Interviewer: The target is a bacterial GIY-YIG domain-containing protein: MANRTYYVYLLSNKSGSVLYVGVTNDLQRRVLEHKSGYNPGSFTSRYKVHKLVWWEELPSPEEAIAREKQLKGGSRARKVQLIQAHNPQWLDLSQGWYD

The starting nanobody, numbered sequentially along its chain, is: QVQLVESGGGSVQAGGSLRLSCAASGSTIEAYRMAWFRQAPGKGREGVAVIHVKTYYADAVKGRFTISQDNAKNTLYLQMNSLKPEDTAMYYCAAANPWSYSSNSRSPEDYDYWGQGTQVTVSS

Co-folded model of the target and the binder:
């Protein structure tokens, strides 16, 4: 079938003290769902973890799942190193997506 | 900004082996799609191997070359076995931002950061 892009991403709360690792095939929709509280019982809704601070593209679901497991199983410091490499100001990378 | 420095090149007879290293500084290589490229005299740079989660290889090197990375040492490697004279080239370490996707990108235009290269010479 046609190639499809997969995303592994990190969300943070406002202060950056809480991190969440996610995987999706539609990053814009999934980030909107987190920000809007589409699933109100979810961790990200309860703790307001919806600032997009990192994302990467992967070519297959197998690679995306493997990467998600690496990051979920890894330390906070490992995730912070990723964020610091490309987003040292911890800006919301989805700013402007939903205007 | 990541900075990349290659080492481990040299001269070797056909059938021999070499291991190239690419030491990274300024940033973690885990934040990038990492690759080895090579350039023979009078030719363009060609992709040899790419790594991020999975590995991809040019057909000419499949089964002979192995790309790997050690995140703790912040170092990318290329193990080159069964070397042939046509493998003679300047070898470059490269890094791409992970949001500029191509699953098997061997095009140099997709890479943002480059080392200065290390020469590999394979004699017959």
């Amino acid at each position: 079938m046609a190639n499809r892009t997969y995303y592994v991403y990190l969300l943070s709360n406002k202060s950056g003290s809480v991190l969440y690792v996610g995987v999706t095939n539609d990053l814009q929709r999934r980030v909107l769902e987190h920000k809007s509280g589409y699933n109100p019982g979810s961790f990200t809704s309860r703790y307001k973890v919806h600032k997009l601070v990192w994302w990467e593209e992967l070519p297959s679901p197998e690679e995306a799942i493997a990467r998600e497991k690496q990051l979920k199983g890894g330390s906070r410091a490992r995730k912070v190193q990723l964020i610091q490499a490309h987003n040292p100001q911890w800006l919301d990378l989805s700013q402007g997506w939903y205007d | 900004q990541v900075q990349l420095v290659e080492s481990g090149g040299g001269s070797v007879q056909a059938g021999g082996s070499l291991r190239l290293s690419c030491a990274a500084s300024g940033s973690t290589i885990e934040a990038y799609r990492m690759a080895w490229f090579r350039q023979a005299p009078g030719k363009g740079r060609e992709g040899v191997a790419v790594i991020h989660v999975k590995t991809y290889y040019a057909d000419a090197v499949k089964g002979r070359f192995t790309i790997s990375q050690d995140n703790a040492k912040n170092t990318l490697y290329l193990q080159m076995n069964s070397l042939k004279p046509e493998d003679t080239a300047m070898y470059y370490c490269a890094a791409a931002n992970p949001w500029s996707y191509s699953s098997n990108s061997r095009s140099p235009e997709d890479y943002d950061y480059w080392g200065q290269g290390t020469q590999v010479t394979v004699s017959s």

Designer: Every structure and outcome here is a computational prediction, with no assay behind it.

Interviewer: Does K54Y improve the fit with the target?

Designer: No, predicted binding is far worse. The binder's Lys54, in CDR2, lies against the target's helical Glu63. With tyrosine, no reliable binding pose emerges, perhaps because a flexible, positive side chain suits this acidic spot better than a ring.

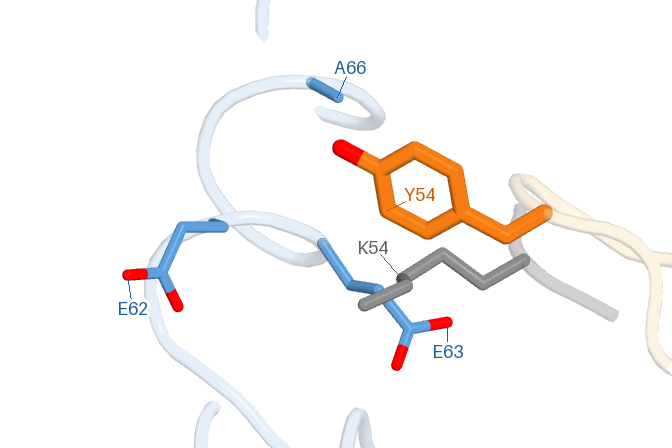
K54Y beside the target's Glu62, Glu63 and Ala66, with the old side chain gray, the new one orange and target residues blue. In every panel, a dashed line is a polar contact in that particular model; a bond that most other predictions lack is treated as absent in the text.

Interviewer: Briefly, what does K54Y/W99R/Y101N do to binding?

Designer: It greatly impairs predicted binding, leaving the pose uncertain. In the starting CDR3, Trp99 rests on the target's Trp55 and His86, and Tyr101 on its Pro59. K54Y is damaging alone, so this says little about the other substitutions.

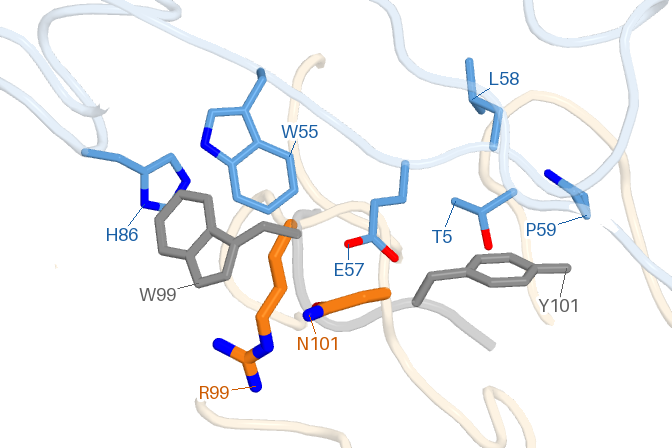
W99R and Y101N, overlaid on the earlier pose, near the target's Trp55, Pro59 and His86.

Interviewer: How does S27R compare with the working design?

Designer: It probably underperforms by a wide margin. Ser27 in CDR1 only grazes the target's Ala85. Arginine leans on that residue and hydrogen-bonds to its backbone, but the binder's Ala31 and Pro98 both lose the target's Trp54. The new contact may come at the expense of more important ones.

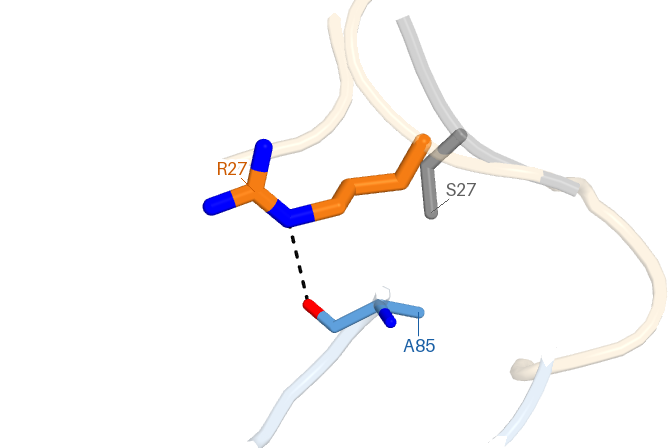
S27R beside the target's Ala85.

Interviewer: Your verdict on W99R alone: tighter, looser or the same?

Designer: Tighter, as predicted, so it enters the working design. Arginine keeps tryptophan's contact with the target's Trp55 and gives up its His86, which the binder's Asn97 now touches. Positive charge may suit a strand that also carries the target's Glu56 and Glu57, though no salt bridge appears.

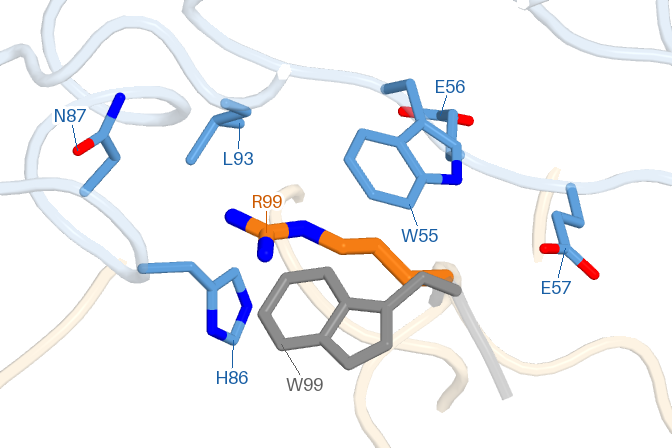
W99R near the target's Trp55, Glu56, Glu57 and His86.

Interviewer: Would you keep T28I/A31Y/Y32R or drop it?

Designer: Drop it; predicted binding suffers badly, with no dependable pose. These CDR1 positions normally meet the target's Gln81 through Thr28, its Trp54, Leu82 and His86 through Ala31, and its His86 again through Tyr32. Crowding is plausible, but no single substitution can be blamed.

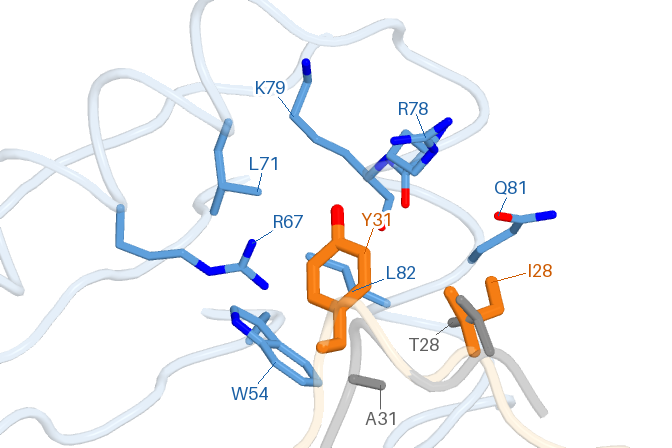
A31Y and T28I, overlaid on the earlier pose, near the target's Trp54, Gln81 and Leu82.

Interviewer: Does E30P/Y32S/H52Y make the interface more complementary?

Designer: No, modelled binding worsens sharply and the pose becomes uncertain. The binder's Glu30 forms salt bridges with the target's Arg67 and Arg78, which proline cannot do. Its Tyr32 contact with the target's His86 and its His52 hydrogen bond to the target's Glu56 are disturbed too, so the causes are entangled.

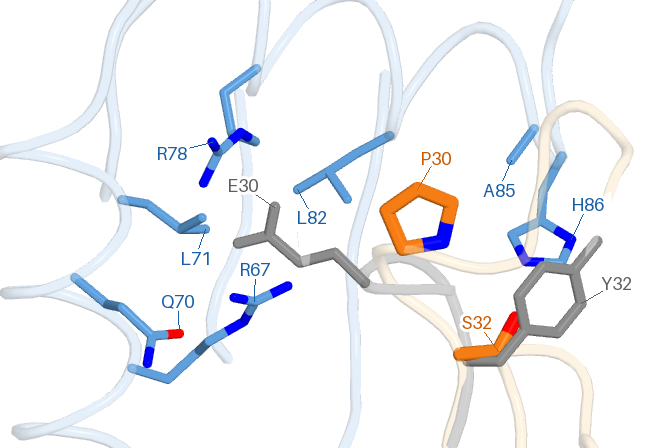
E30P and Y32S, overlaid on the earlier pose, near the target's Arg67, Arg78 and His86.

Interviewer: In short, Y56L and binding?

Designer: Essentially no predicted effect, and Tyr56 stays. This CDR2 residue hydrogen-bonds to the target's Glu63, whereas leucine makes no lasting contact. That bond seems dispensable.

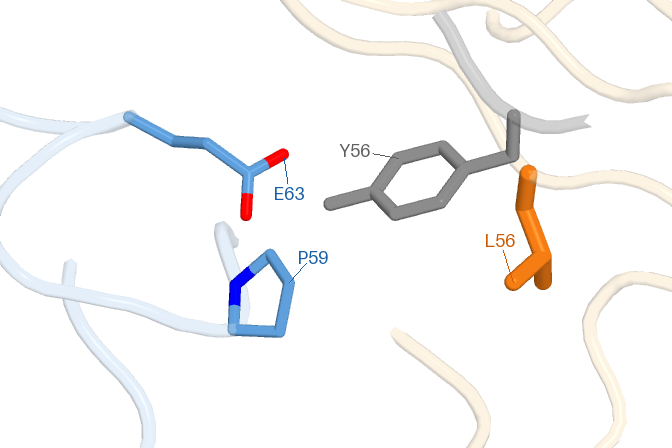
Y56L near the target's Pro59 and Glu63.

Interviewer: How does A31I measure up against the working design?

Designer: It probably falls far short, and no convincing pose is found. The binder's Ala31 nestles against the target's Trp54 and Leu82, with its backbone hydrogen-bonded to the target's His86. Isoleucine branches close to the backbone and may not fit.

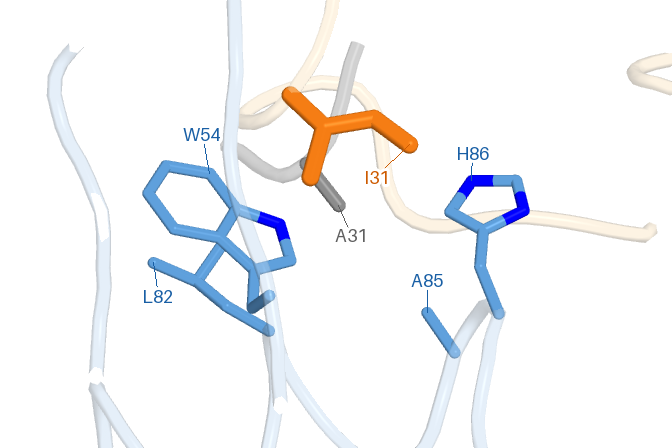
A31I among the target's Trp54, Leu82, Ala85 and His86.

Interviewer: Is S27G/V53T/S100T tighter, looser or the same?

Designer: Much looser by prediction, without a trustworthy pose. The binder's Ser27 and Ser100 merely brush the target's Ala85 and Glu57, while Val53 in CDR2 sits against its Leu58, Glu63 and Arg67. A hydroxyl in that packed site could be costly, but this round doesn't isolate it.

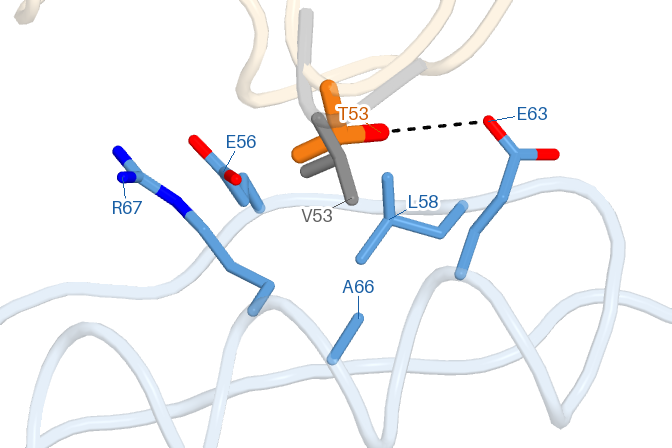
V53T near the target's Leu58, Glu63 and Arg67.

Interviewer: Keep or drop A31F?

Designer: Drop it; computed binding suffers. Phenylalanine retains the backbone bond to the target's His86 and the contact with its Leu82, but trades its Trp54 for Gln81. The binder's Arg99 picks up Trp54, yet Thr28 loses Gln81 and Glu30 loses packing and a backbone bond with the target's Arg67. As with isoleucine, extra bulk seems to unsettle CDR1.

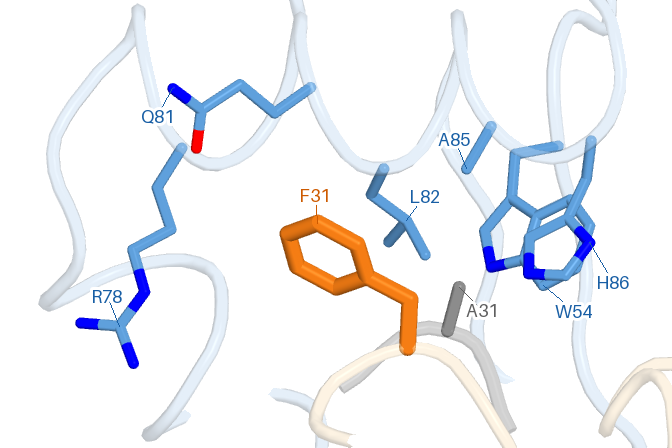
A31F near the target's Trp54, Gln81, Leu82 and His86.

Interviewer: Does P98L improve complementarity?

Designer: Yes, predicted binding improves, and the working design adopts it. Like proline, this CDR3 leucine lies on the target's Trp54 and Glu56 and makes a backbone-to-backbone hydrogen bond with its Glu57. The binder's His52 gains the target's Arg67, while Val53 and Asn97 lose the target's Leu58 and His86, respectively. Leucine may fill the space better, but the contacts don't clearly explain the gain.

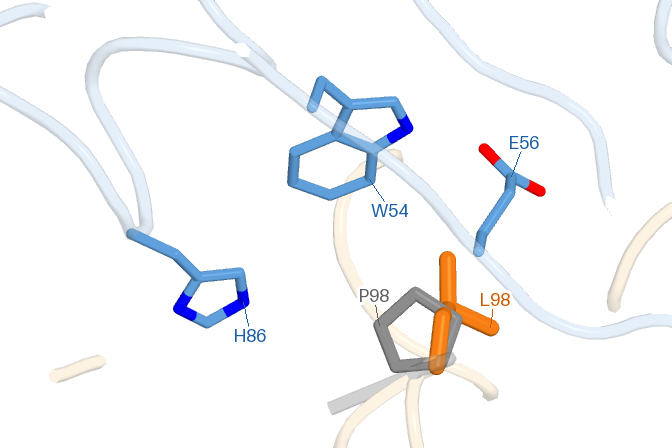
P98L near the target's Trp54, Glu56 and His86.

Interviewer: Briefly, the effect of H52Y on its own?

Designer: It severely impairs modelled binding. In CDR2, His52 hydrogen-bonds to the target's Glu56 and touches its Arg67. Tyrosine bonds to both and also reaches the target's Leu58, but the binder's Glu30 loses all contact with Arg67, salt bridge included. Tyrosine seems to compete for that arginine.

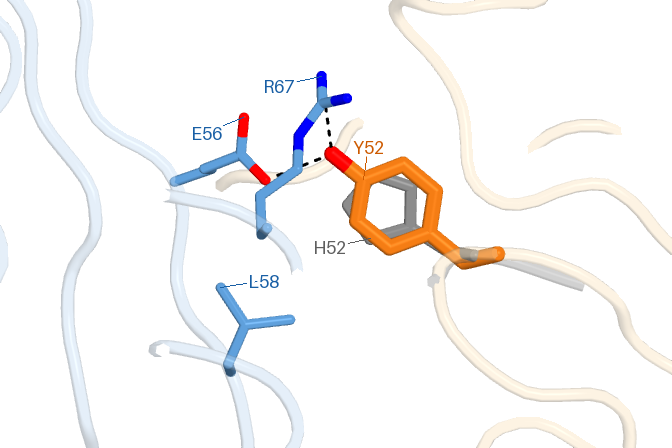
H52Y near the target's Glu56, Leu58 and Arg67.

Interviewer: Evaluate E30S against the working design.

Designer: It probably does far worse, and the pose is unresolved. The binder's Glu30 pairs with the target's Arg67 and Arg78 and lies against its Leu82. Short, neutral serine cannot form those salt bridges, which suggests they anchor CDR1.

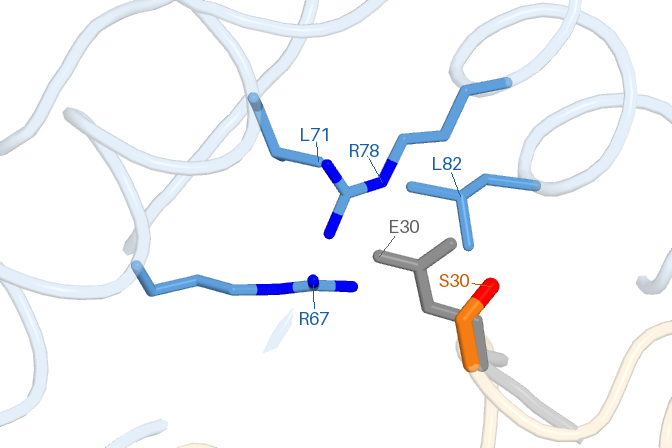
E30S, overlaid on the earlier pose, near the target's Arg67, Arg78 and Leu82.

Interviewer: And the verdict on R99F?

Designer: About the same predicted binding, so arginine stays. The binder's Arg99 lies along the target's Trp55 and hydrogen-bonds to its backbone. Phenylalanine also touches and bonds to Trp55, adding the target's Trp54 and His86, while the binder's Val53 regains the target's Leu58. Positive charge therefore looks optional here.

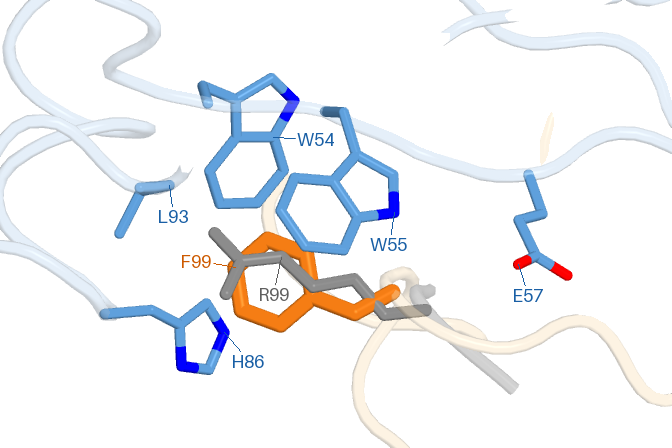
R99F near the target's Trp54, Trp55 and His86.

Interviewer: Would you keep R99G?

Designer: No, expected binding drops steeply. Where arginine holds the target's Trp55, glycine only skims it and the nearby Glu57. The binder's Ala31, His52 and Tyr56 also lose the target's Trp54, Arg67 and Glu63, respectively. A sizeable side chain here apparently steadies the wider interface.

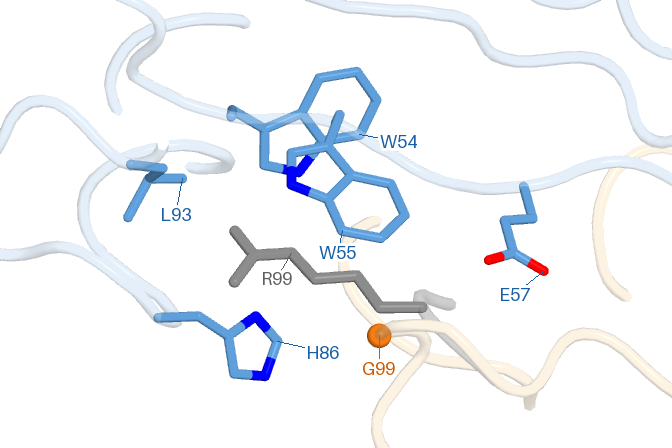
R99G near the target's Trp54, Trp55 and Glu57.

Interviewer: Does A96G/S100G/Y101N give a better fit?

Designer: Yes, predicted binding improves, and all three join the working design. In CDR3, Ser100 and Tyr101 previously only graze the target's Glu57. Gly100 now makes a backbone hydrogen bond to it, and the binder's Val53 recovers the target's Leu58. Asn101 has no persistent contact, nor does position 96 before or after. Glycine's flexibility may let the loop settle, but the credit belongs to the group.

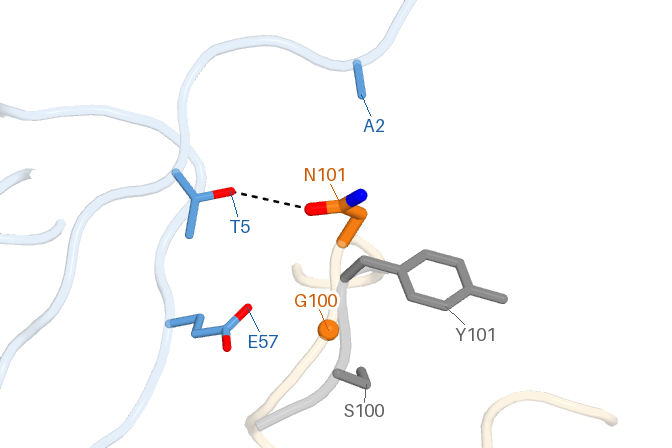
Y101N and S100G near the target's Ala2, Thr5 and Glu57.

Interviewer: V53E and binding?

Designer: It strongly impairs predicted binding, and no credible pose remains. The binder's Val53 fits against the target's Leu58, Glu63 and Arg67. Glutamate would put a negative charge beside Leu58 and Glu63, which likely outweighs any attraction to Arg67.

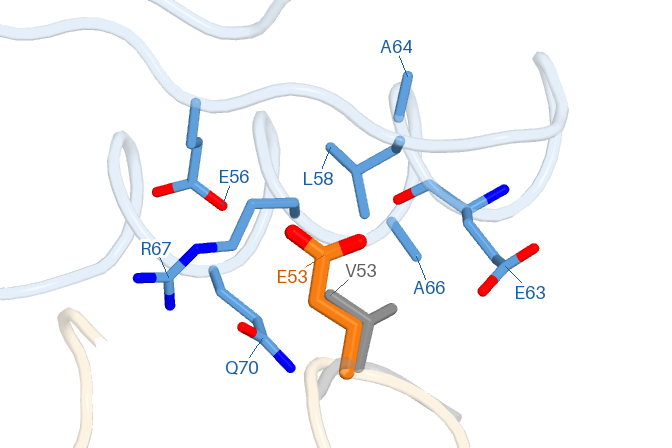
V53E, overlaid on the earlier pose, near the target's Leu58, Glu63 and Arg67.

Interviewer: Which design comes out best overall?

Designer: The one carrying A96G/P98L/W99R/S100G/Y101N, all in CDR3. It is predicted to bind far better than the start, with a confidently modelled interface. Its sequence is: QVQLVESGGGSVQAGGSLRLSCAASGSTIEAYRMAWFRQAPGKGREGVAVIHVKTYYADAVKGRFTISQDNAKNTLYLQMNSLKPEDTAMYYCAAGNLRGNSSNSRSPEDYDYWGQGTQVTVSS

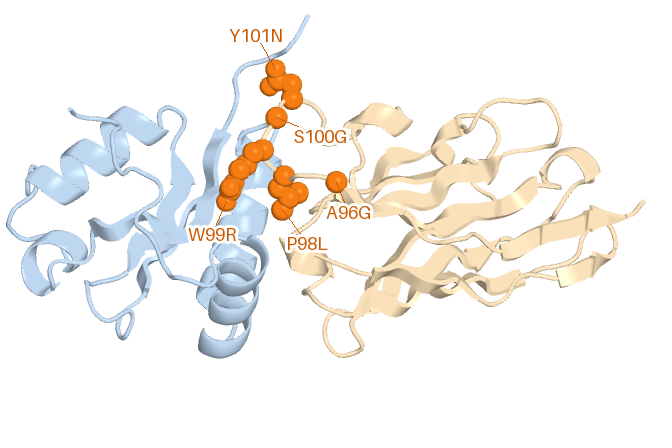
The whole final complex, with the target pale blue, the binder pale orange and side chains that differ from the start as orange spheres.

Interviewer: So what does this target want from a binder?

Designer: In CDR1, the predictions favor glutamate at 30, bridging the target's Arg67 and Arg78, and small alanine at 31, beside its Trp54 and His86. In CDR2, they favor histidine at 52 for the target's Glu56, nonpolar valine at 53 against its Leu58, and lysine at 54 by its Glu63. The binder's Tyr56 looks replaceable.

In CDR3, they favor leucine at 98 on the target's Trp54, arginine or phenylalanine at 99 on its Trp55, and backbone hydrogen bonds to its Glu57 from 98 and 100. Glycine at 100 is supported only together with Gly96 and Asn101.

On the binder, they argue against arginine at 27, losing the acid at 30, bulk at 31, tyrosine at 52 or 54, negative charge at 53 and glycine at 99. Added contacts tend to be a poor trade when they pull the binder off the target's Trp54 or Arg67.